The target was the arsenical resistance operon repressor from Megamonas.

Target sequence: MEKIIYIKIFKALSDETRLNILQEIAIHEEICVCKLMEKFTIAQSKLSYHLKLLLEASLINVKSKGKWNFYSINMETLQNVLSENMIKTLFDK

Starting nanobody, numbered sequentially along the chain: EVQLVESGGGLVQPGGSLTLSCAASGFTVSDYSMAWYRQAPGKKRELVAGIFLGDILLYMDSVKGRFTISRDNAKNSVYLQMNSLRAEDTAVYYCAAQRYDEDDDVEYWGQGTLVTVSS

Backbone model:
Amino acid sequence: MEKIIYIKIFKALSDETRLNILQEIAIHEEICVCKLMEKFTIAQSKLSYHLKLLLEASLINVKSKGKWNFYSINMETLQNVLSENMIKTLFDK
Amino acid sequence: EVQLVESGGGLVQPGGSLTLSCAASGFTVSDYSMAWYRQAPGKKRELVAGIFLGDILLYMDSVKGRFTISRDNAKNSVYLQMNSLRAEDTAVYYCAAQRYDEDDDVEYWGQGTLVTVSS
């Protein structure tokens, strides 16, 4: 794992709203951005900002299906940088 | 007034141990992601270990199993226990308190404490 990715991961996990978004994505196998917008009462541009940071840290994946983006957890990244117990802590709140 | 004060650096032999301390004032450490960074001469600053919001711990690969980050909320302090030290661990170590809000990035940094690992 390149050293710069650890800084991006730390930054991505250093915000309460972004952690809540990550946890919501983890509850689902895949989740549409539209469902995230319904769950979190924040502006679309702010949600896009949070998703961008999570993507740049390789913590989530995105797929386009028609006009919508769908997000899922990137477990490979999490398993490379966090212990199993820390992953459970991250998602069990 | 926000302050982070690192201490505990020094000269140590390879295989030795040191404990770094970071005492915080002006804010509560549990409200921030807390991290230790290090910077060796001529190199970029790198993340060593972090405690995220929600008590998630992260370590860079080269220090896993050797270093332990911890937080003592009663003393408003963060620690880095460094064991099995190697020459490549020689650096200035910095404590940081960080929060990256969508509208506001907050970063507080200490002045650093020097760790030298040498025979």

All structures were computed, and each change in binding was a prediction model's judgement of the interface, not a measurement.

The first step made three replacements in the binder: leucine 57 to phenylalanine, glutamate 102 to arginine and aspartate 105 to glycine. Predicted affinity fell sharply. In CDR2, Leu57 had rested against target Met86, while in CDR3, Glu102 had met target Lys46 and Tyr49, and Asp105 had grazed Lys11. The variant could not be placed reliably, and no single replacement could be blamed. The starting design remained the parent sequence.

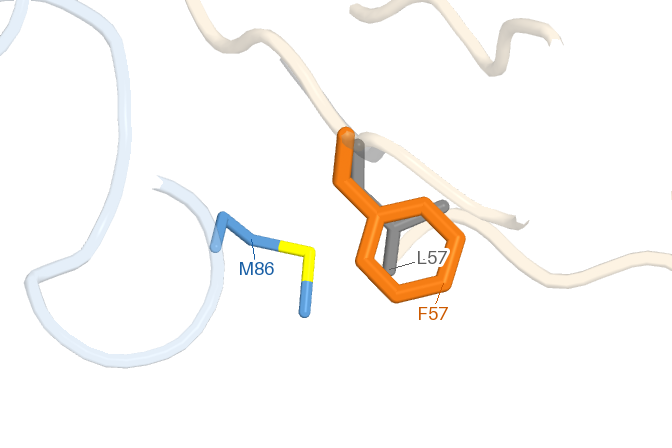
Leucine 57 to phenylalanine beside target Met86, with the old side chain gray, the new one orange and the target blue. In every panel, a dashed line is a polar contact in that particular model; the discussion ignores those that don't recur across predictions.

Next came glycine 54 to arginine and leucine 58 to methionine in CDR2, with aspartate 103 to leucine in CDR3. Predicted binding was improved. Where Gly54 had hardly reached the target, Arg54 formed a salt bridge with its Glu16, lay against Leu19 and hydrogen-bonded to Asn20 and Gln23. Met58 stayed among target Tyr6, Val81 and Leu82, trading Ile9 for Phe10, and Leu103 made no lasting contact. The arginine's new polar bonds were a plausible source of the gain, though this step did not isolate them. All three replacements were carried forward.

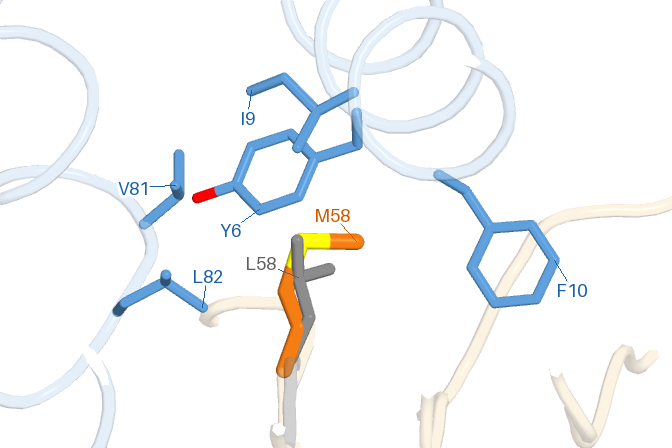
Leucine 58 to methionine among target Tyr6, Ile9, Phe10, Val81 and Leu82.

Changing glutamine 98 to valine in CDR3 was predicted to diminish binding greatly. Gln98 had leaned on the ring of target Phe10, and with valine no dependable complex emerged. Although valine is more hydrophobic, its short, branched side chain may have lacked the reach or disturbed the loop. Glutamine stayed.

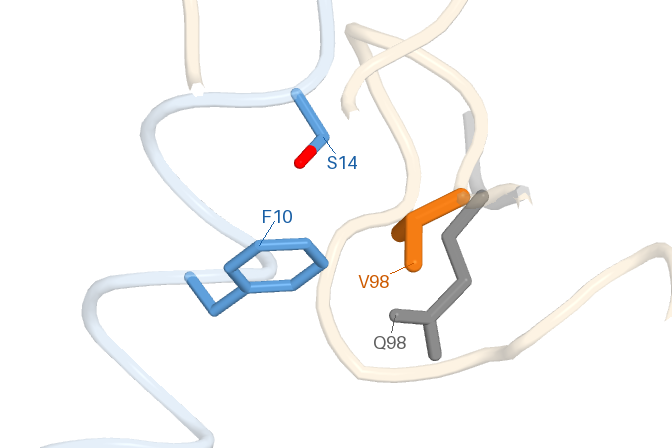
Glutamine 98 to valine, overlaid on the parent's pose near target Phe10 and Ser14.

The following step combined serine 33 to tyrosine, leucine 53 to isoleucine and glutamate 102 to methionine. Predicted affinity decreased steeply, and the set was dropped. Ser33 in CDR1 had touched target Phe10 and hydrogen-bonded to Ser14. Binder Leu53 had covered target Asp15, Glu16 and Leu19, and Glu102 had a hydrogen bond to target His50. A tyrosine ring might have crowded the serine's small space, but there was no trustworthy structure to confirm it.

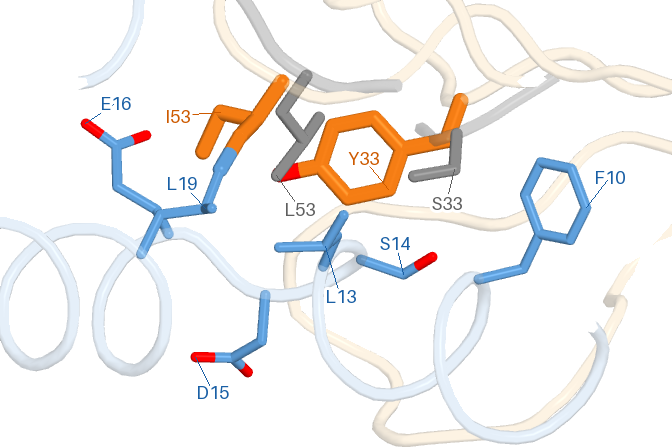
Leucine 53 to isoleucine and serine 33 to tyrosine, with target Phe10, Ser14, Asp15, Glu16 and Leu19.

With aspartate 101 to phenylalanine in CDR3, predicted binding was strongly reduced. Asp101 had sat near the like charge of target Asp15, while making a backbone hydrogen bond with target Tyr49. Removing repulsion might have been expected to help, yet the binder's placement became uncertain. Perhaps the loop could not accommodate a large nonpolar group. The parent sequence was kept.

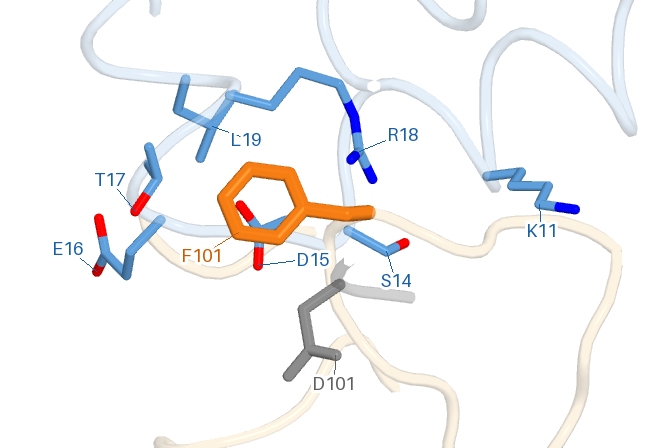
Aspartate 101 to phenylalanine, laid onto the parent's pose beside target Ser14, Asp15 and Arg18.

Isoleucine 56 to leucine, tyrosine 100 to phenylalanine and aspartate 101 to leucine were then tried together. Predicted affinity fell far below that of the parent sequence. Binder Ile56 had nestled against target Leu82, Thr89 and Leu90, and Tyr100 had contacted target Lys11 and Ser14, with backbone hydrogen bonds to Ser14 and Arg18. No convincing arrangement remained, so the three effects could not be separated, and none of the replacements was retained.

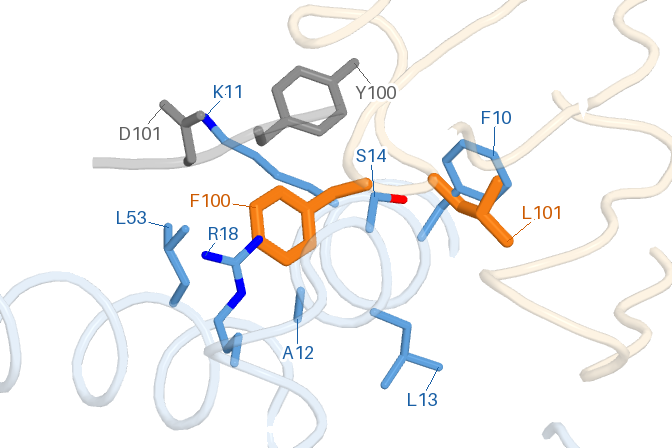
Tyrosine 100 to phenylalanine and aspartate 101 to leucine, overlaid on the parent's pose near target Lys11, Ser14 and Arg18.

On its own, isoleucine 56 to threonine in CDR2 caused a large decrease in predicted affinity and was discarded. The variant had no well-defined position on the target. Threonine keeps isoleucine's branching but is smaller and carries a hydroxyl, probably a poor match for the greasy patch around target Leu82 and Leu90.

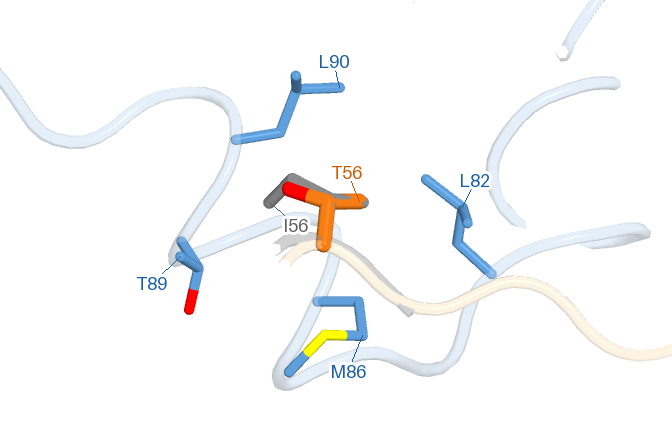
Isoleucine 56 to threonine, superimposed on the parent's pose at target Leu82, Met86, Thr89 and Leu90.

Elsewhere in CDR2, phenylalanine 52 to leucine was predicted to boost binding. Leucine kept the ring's contacts with target Phe10 and Leu13. Meanwhile, binder Leu53 gained contact with target Ser14, and the framework's Glu46 and Leu47 settled against target Lys3 and Tyr6, respectively. The smaller hydrophobic side chain may have let the surfaces sit closer together. Leu52 joined the parent sequence.

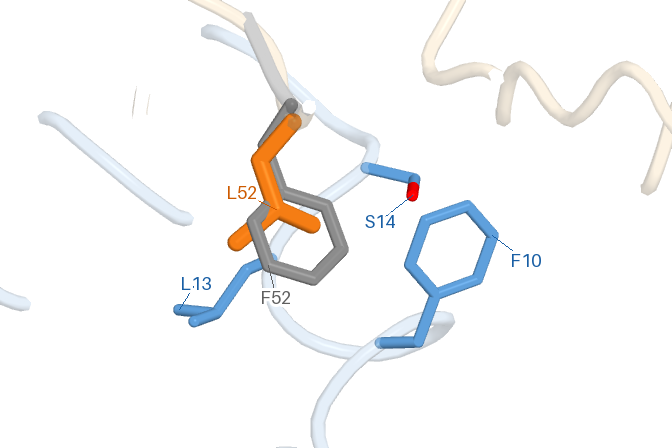
Phenylalanine 52 to leucine beside target Phe10, Leu13 and Ser14.

When the next step changed methionine 58 to tryptophan, predicted binding was severely reduced. The binder's methionine had fitted among target Tyr6, Ile9, Phe10 and Leu82, whereas tryptophan yielded no reliable complex. This hollow had accepted both leucine and methionine, so a rigid double ring was probably too bulky. Met58 stayed.

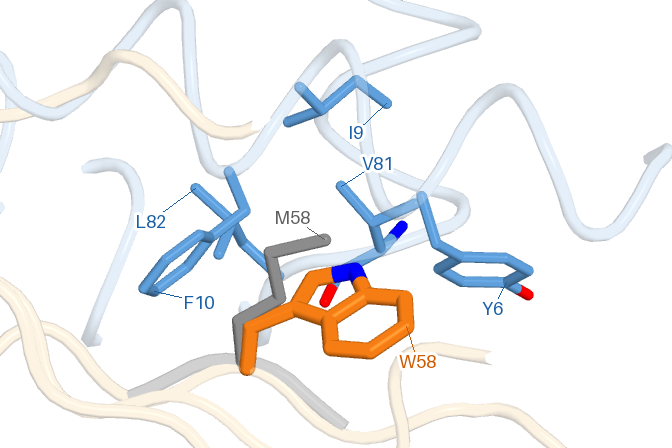
Methionine 58 to tryptophan, laid onto the parent's pose among target Tyr6, Ile9, Phe10, Val81 and Leu82.

Tyrosine 59 to leucine, arginine 99 to glutamine and leucine 103 to methionine left predicted binding essentially unchanged. Before and after, binder position 59 in CDR2 only brushed target Tyr6, position 99 in CDR3 only brushed target Ser14, and position 103 had no steady partner. These side chains seemed peripheral, and the parent sequence stood.

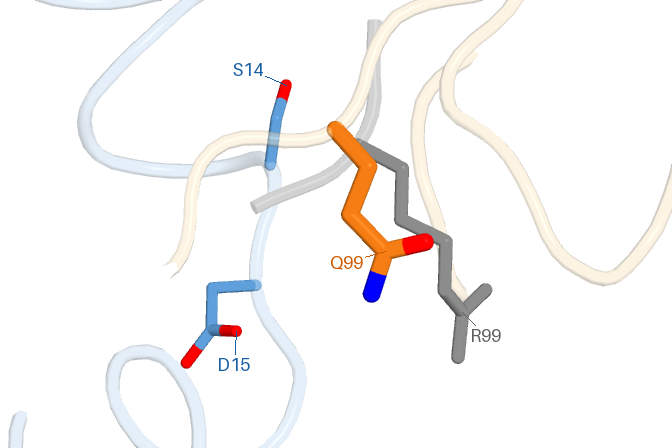
Arginine 99 to glutamine near target Ser14 and Asp15.

Another step brought serine 33 to glycine, leucine 53 to phenylalanine and glutamine 98 to isoleucine. Predicted affinity fell heavily, and all three were set aside. Glycine removed the hydroxyl that could bond to target Ser14, phenylalanine added bulk where leucine had met target Ser14 through Glu16, and isoleucine put a branched residue where glutamine had touched target Phe10. Any of these might have contributed, since the new contacts could not be modelled with confidence.

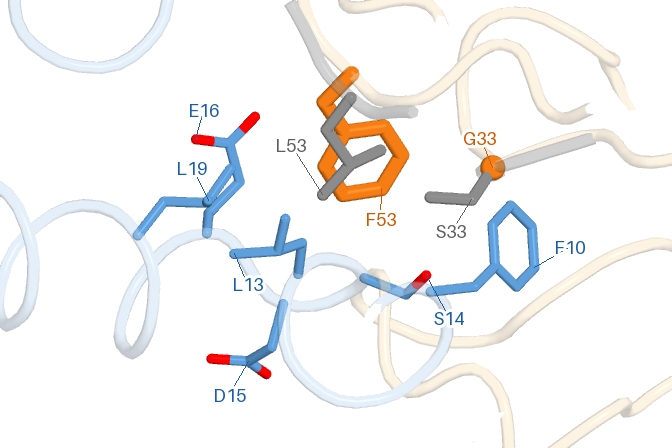
Leucine 53 to phenylalanine and serine 33 to glycine, overlaid on the parent's pose with target Phe10, Ser14, Glu16 and Leu19.

With leucine 53 to proline in CDR2, predicted affinity rose. Proline still touched target Ser14 and Leu19 but gave up Asp15 and Glu16. Farther along the binder, Tyr59 gained a backbone-to-backbone hydrogen bond with target Val81, and Lys64 bonded to the backbone of target Gln79. Binder Met58 exchanged target Tyr6 and Leu82 for Val81, and Asp61 lost a hydrogen bond to that tyrosine. Proline restricts the backbone, so it may have held the loop in a more suitable shape. It was carried forward.

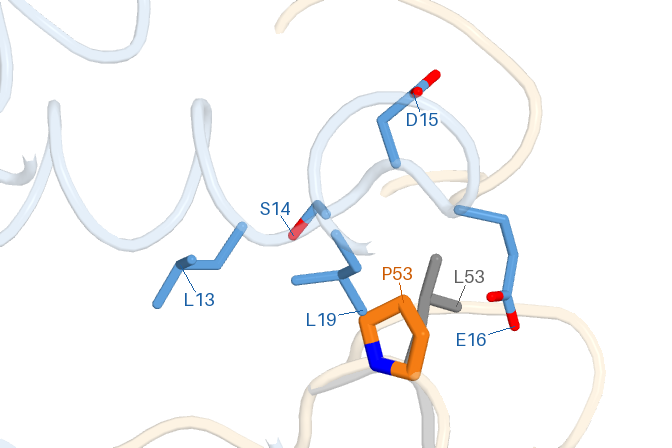
Leucine 53 to proline beside target Ser14, Asp15, Glu16 and Leu19.

Next door, arginine 54 to phenylalanine decreased predicted affinity. The ring still lay against target Glu16 and Leu19, but could form neither the salt bridge with Glu16 nor the hydrogen bonds to Asn20 and Gln23. Packing alone apparently did not make up for the charged tip, and arginine was retained.

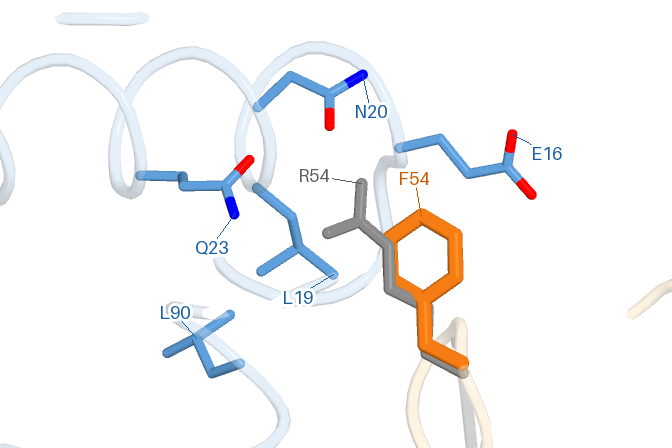
Arginine 54 to phenylalanine facing target Glu16, Leu19, Asn20 and Gln23.

Leucine 52 to phenylalanine, arginine 54 to histidine and tyrosine 100 to threonine together were predicted to diminish binding substantially. Phe52 kept target Phe10 and Leu13 and added Ser14, but the shorter His54 scarcely reached target Glu16, and binder Pro53 lost target Ser14 and Leu19. Position 100 made only glancing contact either way. The result agreed with the earlier single replacements at 52 and 54, without showing each one's share. The parent sequence was unaltered.

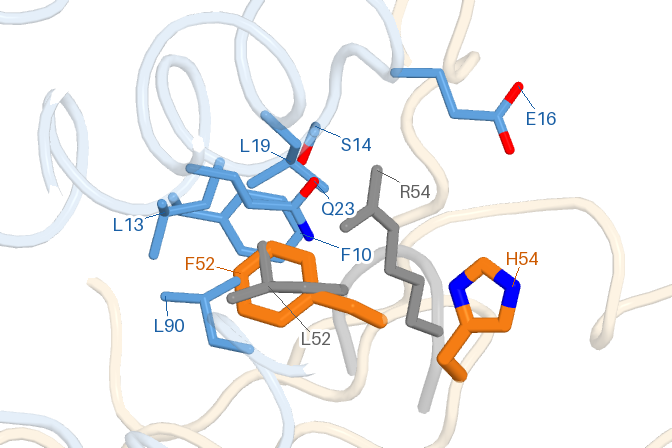
Leucine 52 to phenylalanine and arginine 54 to histidine, with target Phe10, Leu13, Glu16 and Leu19.

After isoleucine 56 to proline, predicted binding was greatly reduced. The binder's isoleucine had pressed against target Leu82, Met86 and Leu90, and the variant found no credible fit. Proline could have distorted the backbone, but together with the threonine result, this suggested a need for a sizeable hydrophobic side chain. Ile56 was kept.

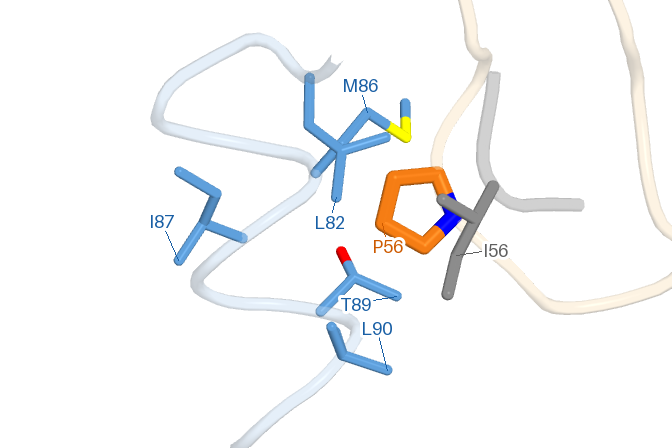
Isoleucine 56 to proline, superimposed on the parent's pose near target Leu82, Met86 and Leu90.

Serine 33 to asparagine, glutamine 98 to valine and aspartate 101 to isoleucine came next. Predicted affinity decreased sharply, so none was adopted. The binder shifted on the target: Asn33 and Val98 no longer held target Phe10, the hydrogen bond to Ser14 vanished, and Ile101 merely skimmed target Ser48. Framework Glu46 also lost its salt bridge with target Lys3. Val98 had already been unfavorable alone, though the other replacements may have added to the loss.

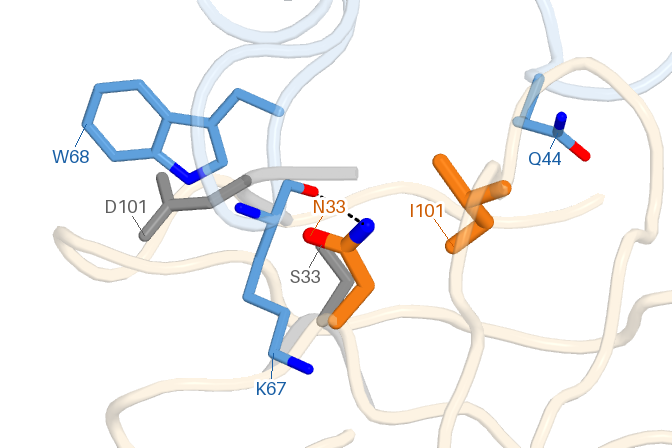
Serine 33 to asparagine and aspartate 101 to isoleucine, with the old binder laid onto the new pose near target Gln44, Lys67 and Trp68.

Leucine 103 to aspartate restored a starting CDR3 residue, and predicted affinity stayed about level. Asp103 formed a salt bridge with target Lys46, where leucine had no stable contact, while binder Lys64 lost its bond to target Gln79. Exposed salt bridges often add little because water competes for both charges, which might explain the result. The parent sequence kept Leu103.

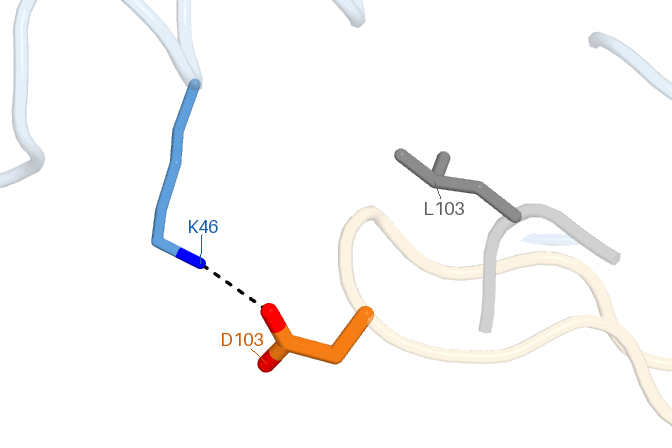
Leucine 103 to aspartate near target Lys46, with the old binder laid onto the new pose.

For leucine 52 to histidine in CDR2, predicted affinity fell steeply, and leucine stayed. Histidine still touched target Phe10 and Leu13, and even added hydrogen bonds to their backbones and to Ser14. However, binder Pro53 lost target Ser14 and Leu19, and Ile56 traded target Leu82 for Leu19. Burying a polar ring and unsettling its neighbors probably cost more than the new bonds returned.

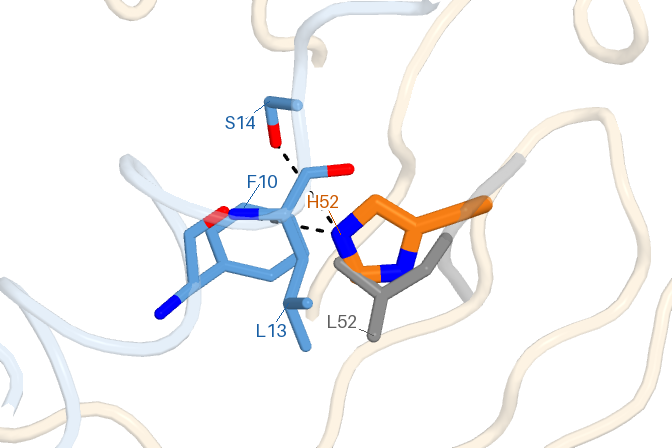
Leucine 52 to histidine beside target Phe10, Leu13 and Ser14.

The best design overall carried phenylalanine 52 to leucine, leucine 53 to proline, glycine 54 to arginine, leucine 58 to methionine and aspartate 103 to leucine. Its interface was modelled confidently, and its predicted binding was greatly improved over the start.

Final sequence: EVQLVESGGGLVQPGGSLTLSCAASGFTVSDYSMAWYRQAPGKKRELVAGILPRDILMYMDSVKGRFTISRDNAKNSVYLQMNSLRAEDTAVYYCAAQRYDELDDVEYWGQGTLVTVSS

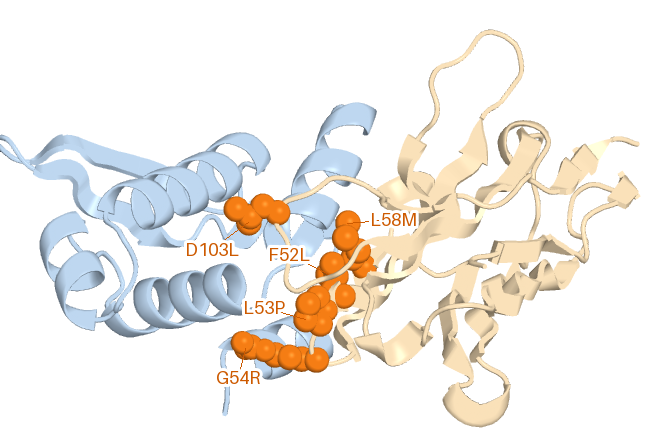
The whole final complex, with the target pale blue, the binder pale orange and the side chains that differ from the start as orange spheres.

Taken together, the predictions favored a binder that surrounded target Phe10 and relied heavily on CDR2. In that loop they preferred a compact, nonpolar leucine at 52, proline at 53, and arginine at 54 to reach target Glu16, Asn20 and Gln23. They also favored isoleucine at 56 against target Leu82, Met86 and Leu90, and a flexible, medium-sized hydrophobic residue at 58. Binder Ser33 and Gln98 were best left beside target Phe10, while framework Glu46 paired with target Lys3 and framework Leu47 covered target Tyr6, Ile7 and Phe10. Binder positions 59, 99 and 103 tolerated the replacements tried.

The predictions disfavored tryptophan at 58, histidine at 52, threonine or proline at 56, valine at 98, phenylalanine at 101 and loss of the arginine at 54. An extra hydrogen bond or salt bridge did not by itself ensure higher predicted affinity, which seemed to depend on each side chain also fitting without displacing its neighbors.